# Fitting a minibinder to lumazine synthase

How can a small helical protein cover a surface where hydrophobic side chains lie among polar and charged ones? This largely helical site on bacterial 6,7-dimethyl-8-ribityllumazine synthase poses that problem: burying hydrocarbon is favorable, but burying a polar group without a partner is costly. All structures and binding effects here are computed, not measured.

Target sequence: MSLLPTRISILAAEFNKSIIDTMISEAQKTAREAGITDIRVIKVAGCYEIPLIAELELSQSDTGIVVALGYIERGETLHGEVMGNVVHQALVQLQLKHRKPVGIGIIGPGATEEQAQARKVDYAQAAVRASLKNWSLLQGSQKKS

Starting binder: GEPFDEDKVRELFESPDNTALLMGLLAAAKYAIRYSDENGLSDDEFREIMDTIEAEYAEALSN

Modelled complex:
């Protein structure tokens, strides 16, 4: 029985390489510890680029889960908050469209670099774990039908 | 500075496909942020632009 997805695709927005590389490594480690052997990592320029690639990955029959990793730093304007709002909205709607979990590990908006360094491991681990829990719930719901 | 290109934004929402409209929202937001940076908009001015974009997106979805 497929209590685990065939593949997890990790989409990582390359802003602040130190933070994002750690998040990728922790997400890969967490997925492997859960028993996932097919893990794809795709790097994109920024958080605005995640939803298009998520749509493409979720359209693949073998991709069961997308995990989105990013960092939207605290700025002096509302730009980060708008980016966070539209990107999160897009990822939630893609999850609903495809009926496949999208684990969201995007730090911020509103986080300083110091806060992001403190949160990077937890966010990456939580995004993977939450998506796997949702995958399991979706499989259980289908069995009850 | 240069005026905000409202026609460019409107064209992003000329699709019957909801996924395409969603990608249009992302593109419109990215354009608005670049415009705001280049023209030094205040938060209030930028929010007004984003309110317009979100309203056009919502209207396109109801179509």
């Amino acid at each position: 029985m497929s209590l685990l997805p065939t593949r997890i695709s990790i989409l990582a927005a390359e802003f602040n390489k130190s933070i994002i590389d750690t998040m990728i490594s922790e997400a890969q480690k967490t997925a492997r510890e859960a028993g996932i052997t097919d893990i794809r990592v795709i790097k994109v320029a920024g958080c605005y680029e995640i939803p298009l690639i998520a749509e493409l990955e979720l359209s693949q029959s073998d991709t069961g889960i997308v995990v989105a990793l990013g960092y939207i730093e605290r700025g002096e304007t509302l730009h980060g908050e708008v980016m966070g709002n539209v990107v999160h909205q897009a990822l939630v709607q893609l999850q609903l469209k495809h009926r496949k979990p999208v684990g969201i590990g995007i730090i911020g908006p509103g986080a300083t670099e110091e806060q992001a360094q403190a949160r990077k491991v937890d966010y990456a681990q939580a995004a993977v774990r939450a998506s796997l829990k949702n995958w399991s719930l979706l499989q259980g719901s289908q069995k009850k039908s | 500075g240069e005026p905000f290109d409202e026609d460019k934004v409107r064209e992003l929402f000329e699709s019957p496909d909801n996924t395409a409209l969603l990608m249009g929202l992302l593109a419109a937001a990215k354009y608005a942020i670049r415009y705001s940076d280049e023209n030094g908009l205040s938060d209030d001015e930028f929010r007004e632009i984003m309110d317009t974009i979100e309203a056009e997106y919502a209207e396109a979805l109801s179509n």

Binder helix 2 lays Leu22, Met23, Leu25, Leu26 and Ala29 across a target patch that includes Pro51, Leu52, Val86 and Ala90. Helix 3 meets target Leu78, His79 and Val82. Each mutant is compared with the parent sequence, meaning the best design so far, and all mutations are in the binder.

## 1. Phe46Gln

What happens when an amide replaces an aromatic ring in helix 3?

Result: The mutant underperforms in silico and is dropped. Phe46 rests against target Leu78, His79 and Val82, and polar glutamine probably covers them poorly. The mutant cannot be placed reliably, so its contacts are unknown.

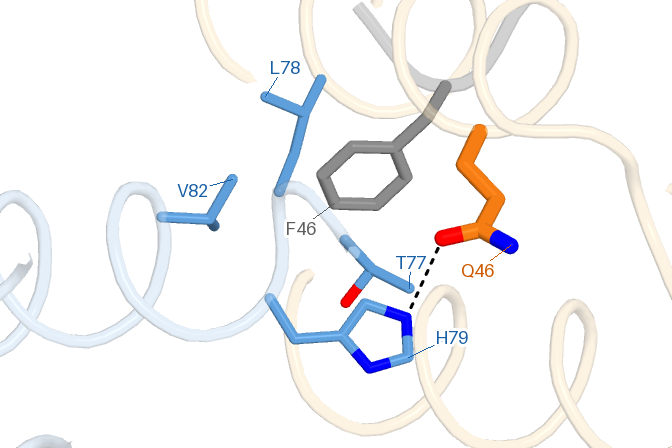
Phe46Gln beside target Leu78, His79 and Val82, with the old side chain gray, the new one orange and target residues blue. Dashes in these pictures mark polar contacts in a single prediction; the text counts only contacts that most of the models share.

## 2. Leu22Met

How does a longer, unbranched side chain fare in helix 2?

Result: The modelled interaction gets stronger, and Met22 joins the parent sequence. It keeps leucine's contacts with target Ala90 and Gln93 and also reaches Leu94, plausibly burying more hydrophobic surface. Elsewhere, binder Tyr57 gains a hydrogen bond to target Gln93, while binder Thr19 stops packing against target Glu55.

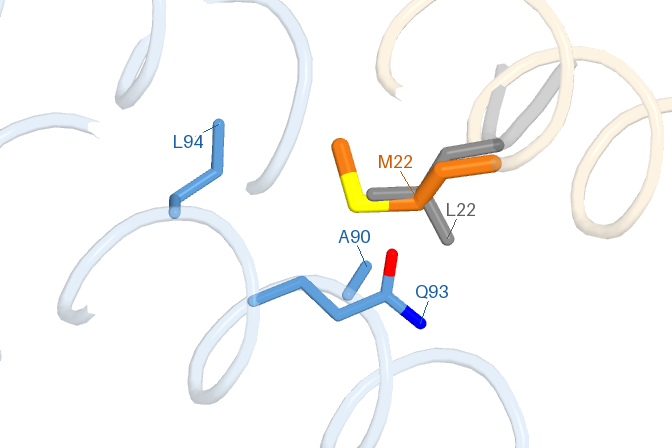
Leu22Met with target Ala90, Gln93 and Leu94.

## 3. Phe46Met

What does methionine do in place of the ring at position 46?

Result: It outperforms phenylalanine in silico and is kept. Met46 touches only target Leu78, giving up His79 and Val82. However, binder Ile33 now meets Val82, binder Asp37 replaces Ser36 as the hydrogen-bond partner of His79, and binder Thr19 regains target Glu55. A flexible nonpolar chain may let its neighbors settle better.

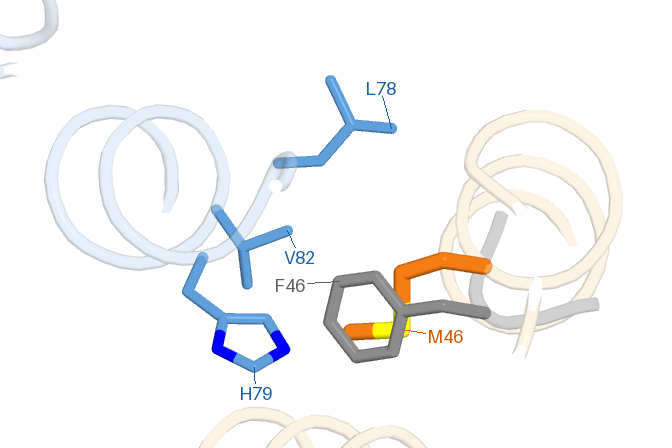
Phe46Met with target Leu78, His79 and Val82.

## 4. Asp43Lys

What follows from reversing a charge in helix 3?

Result: The modelled interaction gets much weaker, so Asp43 stays. The aspartate lies against target Leu78, whereas the mutant has no dependable docking arrangement. That one contact does not explain so large a loss.

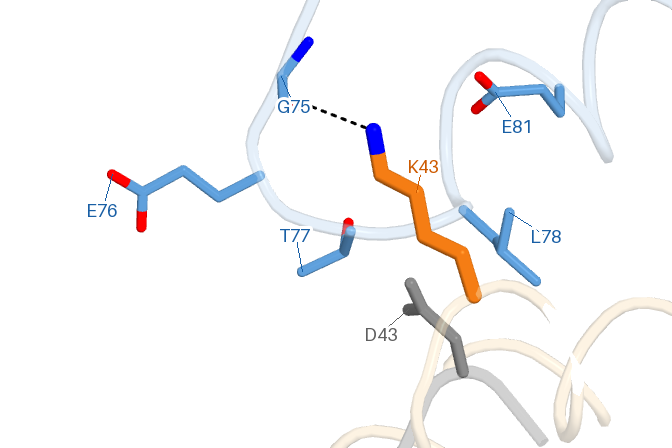
Asp43Lys near target Glu76, Thr77, Leu78 and Glu81.

## 5. Thr19Phe/Met22Ala/Lys30Arg/Tyr35Phe

How do these four mutations along helix 2 combine?

Result: The mutant underperforms badly in silico and is discarded. In the parent sequence, Thr19 hydrogen-bonds to target Lys97, Met22 covers target Ala90 and Leu94, and Lys30 pairs with target Glu49; Tyr35 has no stable contact. No convincing complex emerges. Losing the threonine hydroxyl and methionine's reach may matter, but their effects cannot be separated.

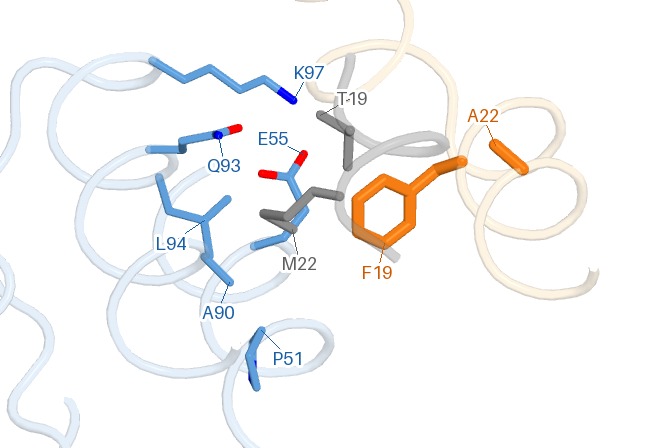
Thr19Phe/Met22Ala overlaid on the parent's pose, near target Glu55, Ala90, Leu94 and Lys97.

## 6. Met23Phe/Glu54Tyr

What does an aromatic ring on each contacting helix do?

Result: The pair outperforms the parent sequence in silico, and both mutations carry forward. Met23 touches only target Leu52 at this stage, while Phe23 spans Pro51 and Leu52. Tyr54 preserves glutamate's hydrogen bond to target Asn85, and binder Thr19 loses target Glu55 again. Broader nonpolar coverage is a plausible cause, though either ring could be responsible.

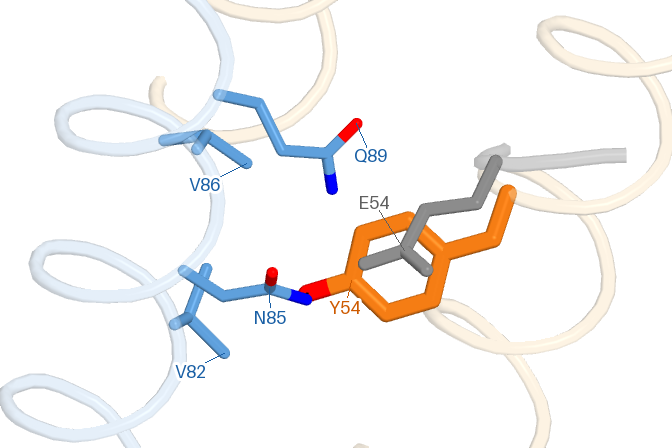
Glu54Tyr with target Val82, Asn85, Val86 and Gln89.

## 7. Met22Gly/Lys30Gln

What if position 22 loses its side chain and position 30 its charge?

Result: The modelled interaction weakens, and the parent sequence stands. Gly22 only grazes target Ala90 and loses Leu94. Gln30 stays against target Tyr48 but lacks lysine's salt bridge to Glu49. New binder contacts with target Gln89 and Tyr48 apparently do not compensate, and glycine may also loosen the helix.

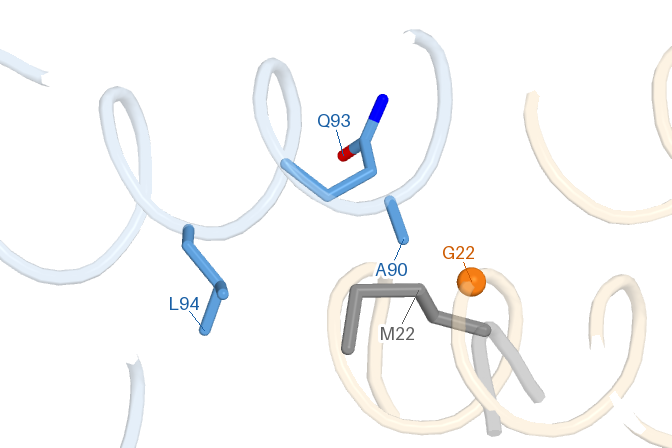
Met22Gly with target Ala90, Gln93 and Leu94.

## 8. Phe23His/Asp43Tyr/Arg47Tyr/Tyr54Leu

How does redistributing aromatic side chains affect the design?

Result: It underperforms by a wide margin in silico, and nothing is kept. The mutations alter residues that cover target Pro51 and Leu52 (Phe23), touch Leu78 (Asp43 and Arg47) and hydrogen-bond to Asn85 (Tyr54). Leucine's side chain cannot make that bond, but the mutant's placement is too uncertain to identify a cause.

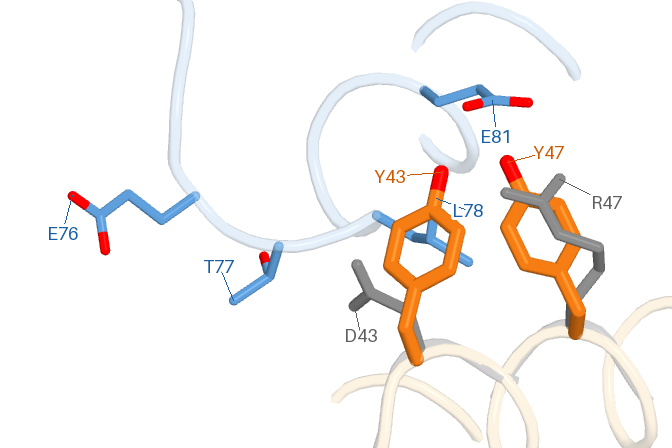
Asp43Tyr/Arg47Tyr overlaid on the parent's pose, near target Glu76, Thr77, Leu78 and Glu81.

## 9. Asp43Ala

How does a small, neutral residue fare at position 43?

Result: The modelled interaction gets weaker, and aspartate remains. Ala43 scarcely reaches target Leu78, although binder Asp37 gains packing against target His79. Since the longer lysine also loses ground, aspartate's charge or shape may matter more than length alone.

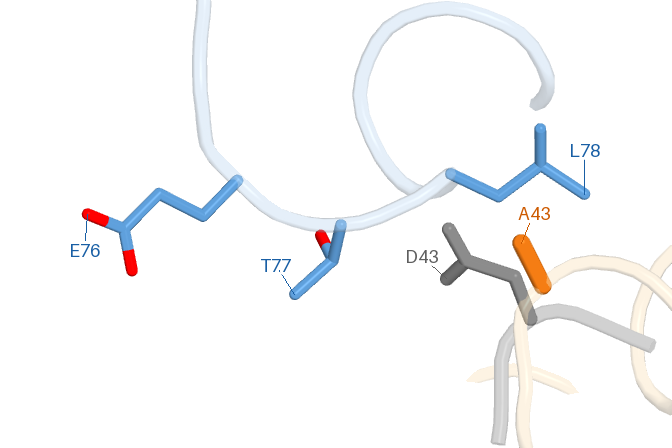
Asp43Ala beside target Glu76, Thr77 and Leu78.

## 10. Met50Val/Tyr54Thr

What do two shorter, beta-branched residues do in helix 3?

Result: This mutant falls far below the parent sequence in silico and is set aside. Val50 still touches target Val82, as methionine does, but Thr54 loses the hydrogen bond to target Asn85. Binder Leu25 picks up target Gln89. Shorter reach and the lower helix propensity of both residues could contribute to the loss.

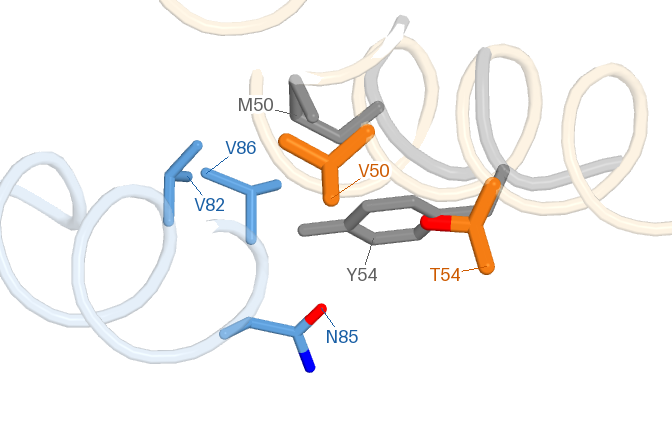
Met50Val/Tyr54Thr with target Val82, Asn85 and Val86.

## 11. Leu25Ala/Leu26Tyr/Asp37Ser/Asp43Glu

What happens when two leucines and two aspartates change together?

Result: The modelled interaction becomes far weaker, leaving the parent sequence unchanged. Leu26 normally nestles among target Pro51, Val86, Val87 and Ala90, with Leu25 also on Val86. Asp37 brushes target His79, and Asp43 meets Leu78. Tyrosine may be too bulky for the Leu26 niche, but there is no trustworthy mutant complex to confirm this.

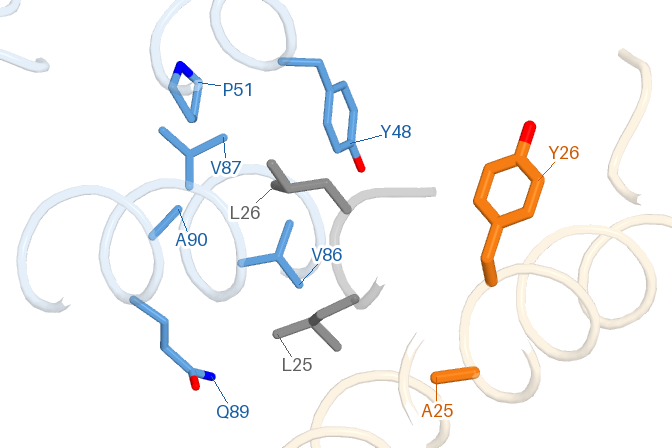
Leu25Ala/Leu26Tyr overlaid on the parent's pose, near target Pro51, Val86, Val87 and Ala90.

## 12. Glu6Phe/Pro16Asp/Leu21Lys/Lys30Gln

How does Lys30Gln fare alongside mutations in helix 1, a loop and helix 2?

Result: The mutant outperforms in silico and becomes the parent sequence. Gln30 keeps target Tyr48 and gives up the salt bridge to Glu49, while the other three positions make no lasting target contact before or after. The contacts do not explain the gain. It does suggest that Gly22 is the likelier liability in mutant 7.

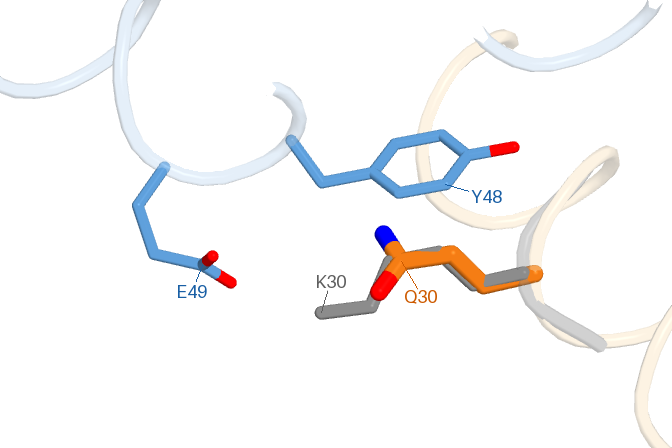
Lys30Gln with target Tyr48 and Glu49.

## 13. Leu25Ile/Leu26Ala/Gln30Asn/Asp37Asn

What comes of trimming Leu26 along with three conservative mutations?

Result: A much weaker modelled interaction rules this mutant out. Its position on the target is unresolved, but alanine probably underfills leucine's place among target Pro51, Val86, Val87 and Ala90. The other mutations could disturb contacts with target Val86, Tyr48 and His79.

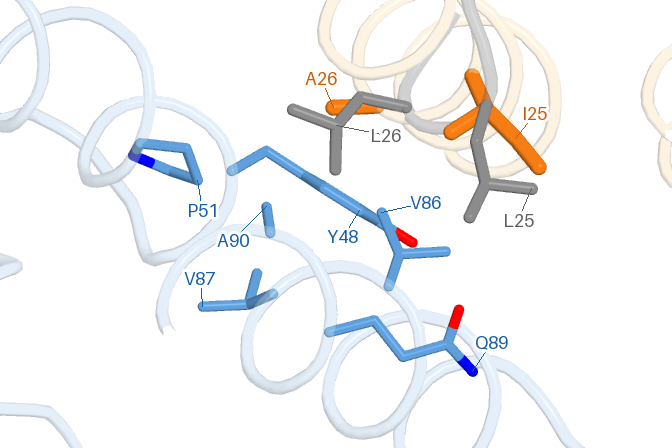
Leu25Ile/Leu26Ala with target Pro51, Val86, Val87 and Ala90.

## 14. Ala29Tyr/Met50Leu

What is the effect of a ring at position 29 and a branched chain at 50?

Result: The pair underperforms heavily in silico and is not retained. Tyr29 adds target Val82 to alanine's Val86 contact, Leu50 stays on Val82, and binder Phe23 gains target Glu55. Yet binder Leu26 loses target Val87, and binder Tyr54 loses both its packing and its hydrogen bond with target Asn85. The new ring may wedge the surfaces apart, though Leu50 could share the blame.

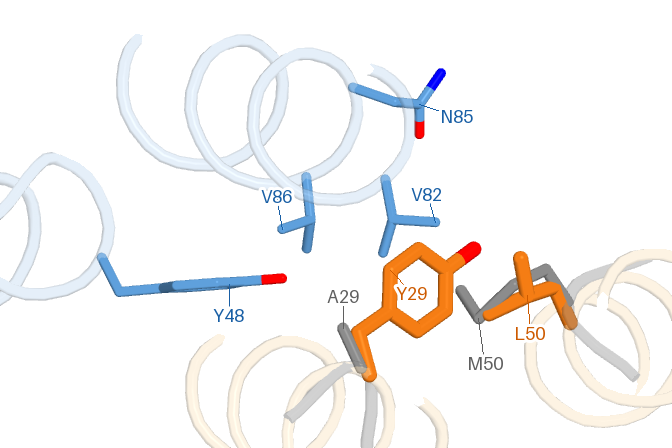
Ala29Tyr/Met50Leu with target Tyr48, Val82, Asn85 and Val86.

## 15. Gln30Arg

What does restoring a positive charge at position 30 do?

Result: The modelled interaction is essentially unchanged, so Gln30 stays. Arginine keeps the contact with target Tyr48 and adds a salt bridge to Glu49. The cost of stripping water from the charges may offset their attraction.

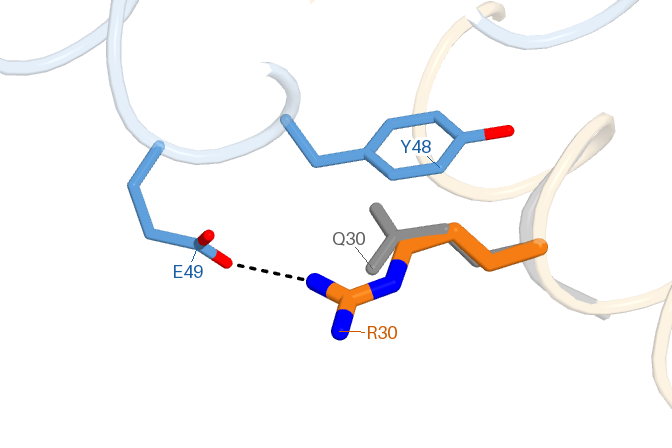
Gln30Arg with target Tyr48 and Glu49.

## 16. Leu26Pro/Ala29Leu/Gln30Gly/Arg47Tyr

How do proline, leucine and glycine in helix 2 combine with tyrosine in helix 3?

Result: The mutant greatly underperforms in silico and is rejected. No reliable binding geometry is found. The mutations replace Leu26 in its niche, Ala29 on target Val86, Gln30 on target Tyr48, and Arg47, which touches target Leu78 and forms a salt bridge with Glu81. Proline and glycine may also destabilize helix 2.

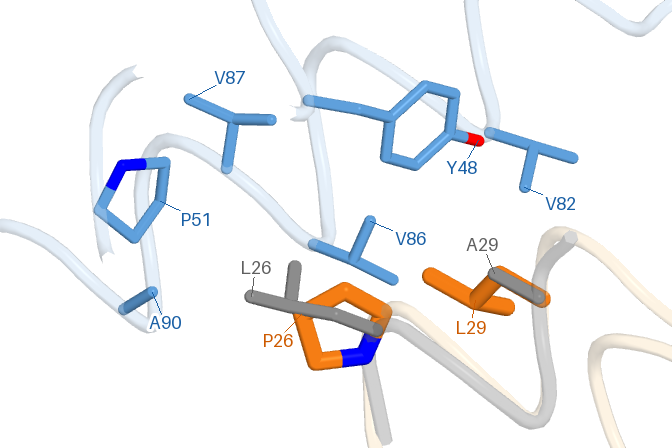
Leu26Pro/Ala29Leu with target Tyr48, Pro51, Val82, Val86, Val87 and Ala90.

## What the target asks of a binder

Mutant 12 is the best design overall and far outperforms the starting binder in silico. It carries Glu6Phe/Pro16Asp/Leu21Lys/Leu22Met/Met23Phe/Lys30Gln/Phe46Met/Glu54Tyr.

Final sequence: GEPFDFDKVRELFESDDNTAKMFGLLAAAQYAIRYSDENGLSDDEMREIMDTIYAEYAEALSN

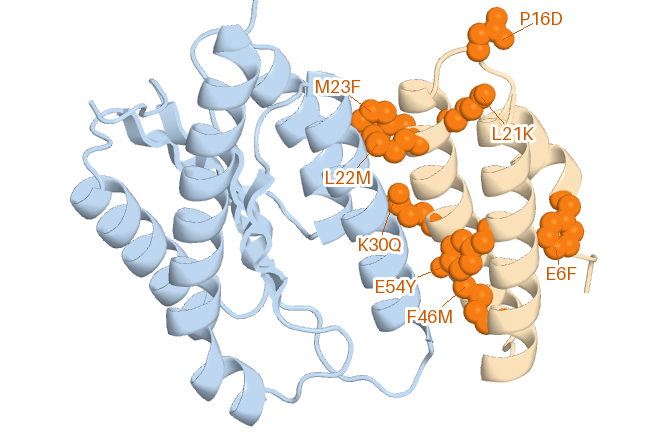
The final complex, with the target pale blue, the binder pale orange and side chains that differ from the start as orange spheres.

The predictions favor a closely fitted hydrophobic face on binder helix 2: Met22 reaching target Leu94, Phe23 over Pro51 and Leu52, Leu26 among Pro51, Val86, Val87 and Ala90, and Leu25 and a small Ala29 against Val86. On helix 3, they favor flexible, nonpolar Met46 and Met50 against target Leu78 and Val82. Only the gains from Met22 and Met46 are isolated by single mutations.

Around this core, the favored design keeps Asp43 and pairs binder Thr19, Arg47, Tyr54 and Tyr57 with target Lys97, Glu81, Asn85 and Gln93, respectively. Binder Ile33 and position 30 cover target Tyr48, with no evident need for a salt bridge to Glu49.

The predictions disfavor glutamine at binder position 46 and lysine or alanine at 43. With less certainty, because the mutations come in groups, they also argue against shortening 22, replacing Leu26, enlarging 29, losing the hydrogen bond from 54, or putting glycine or proline into helix 2.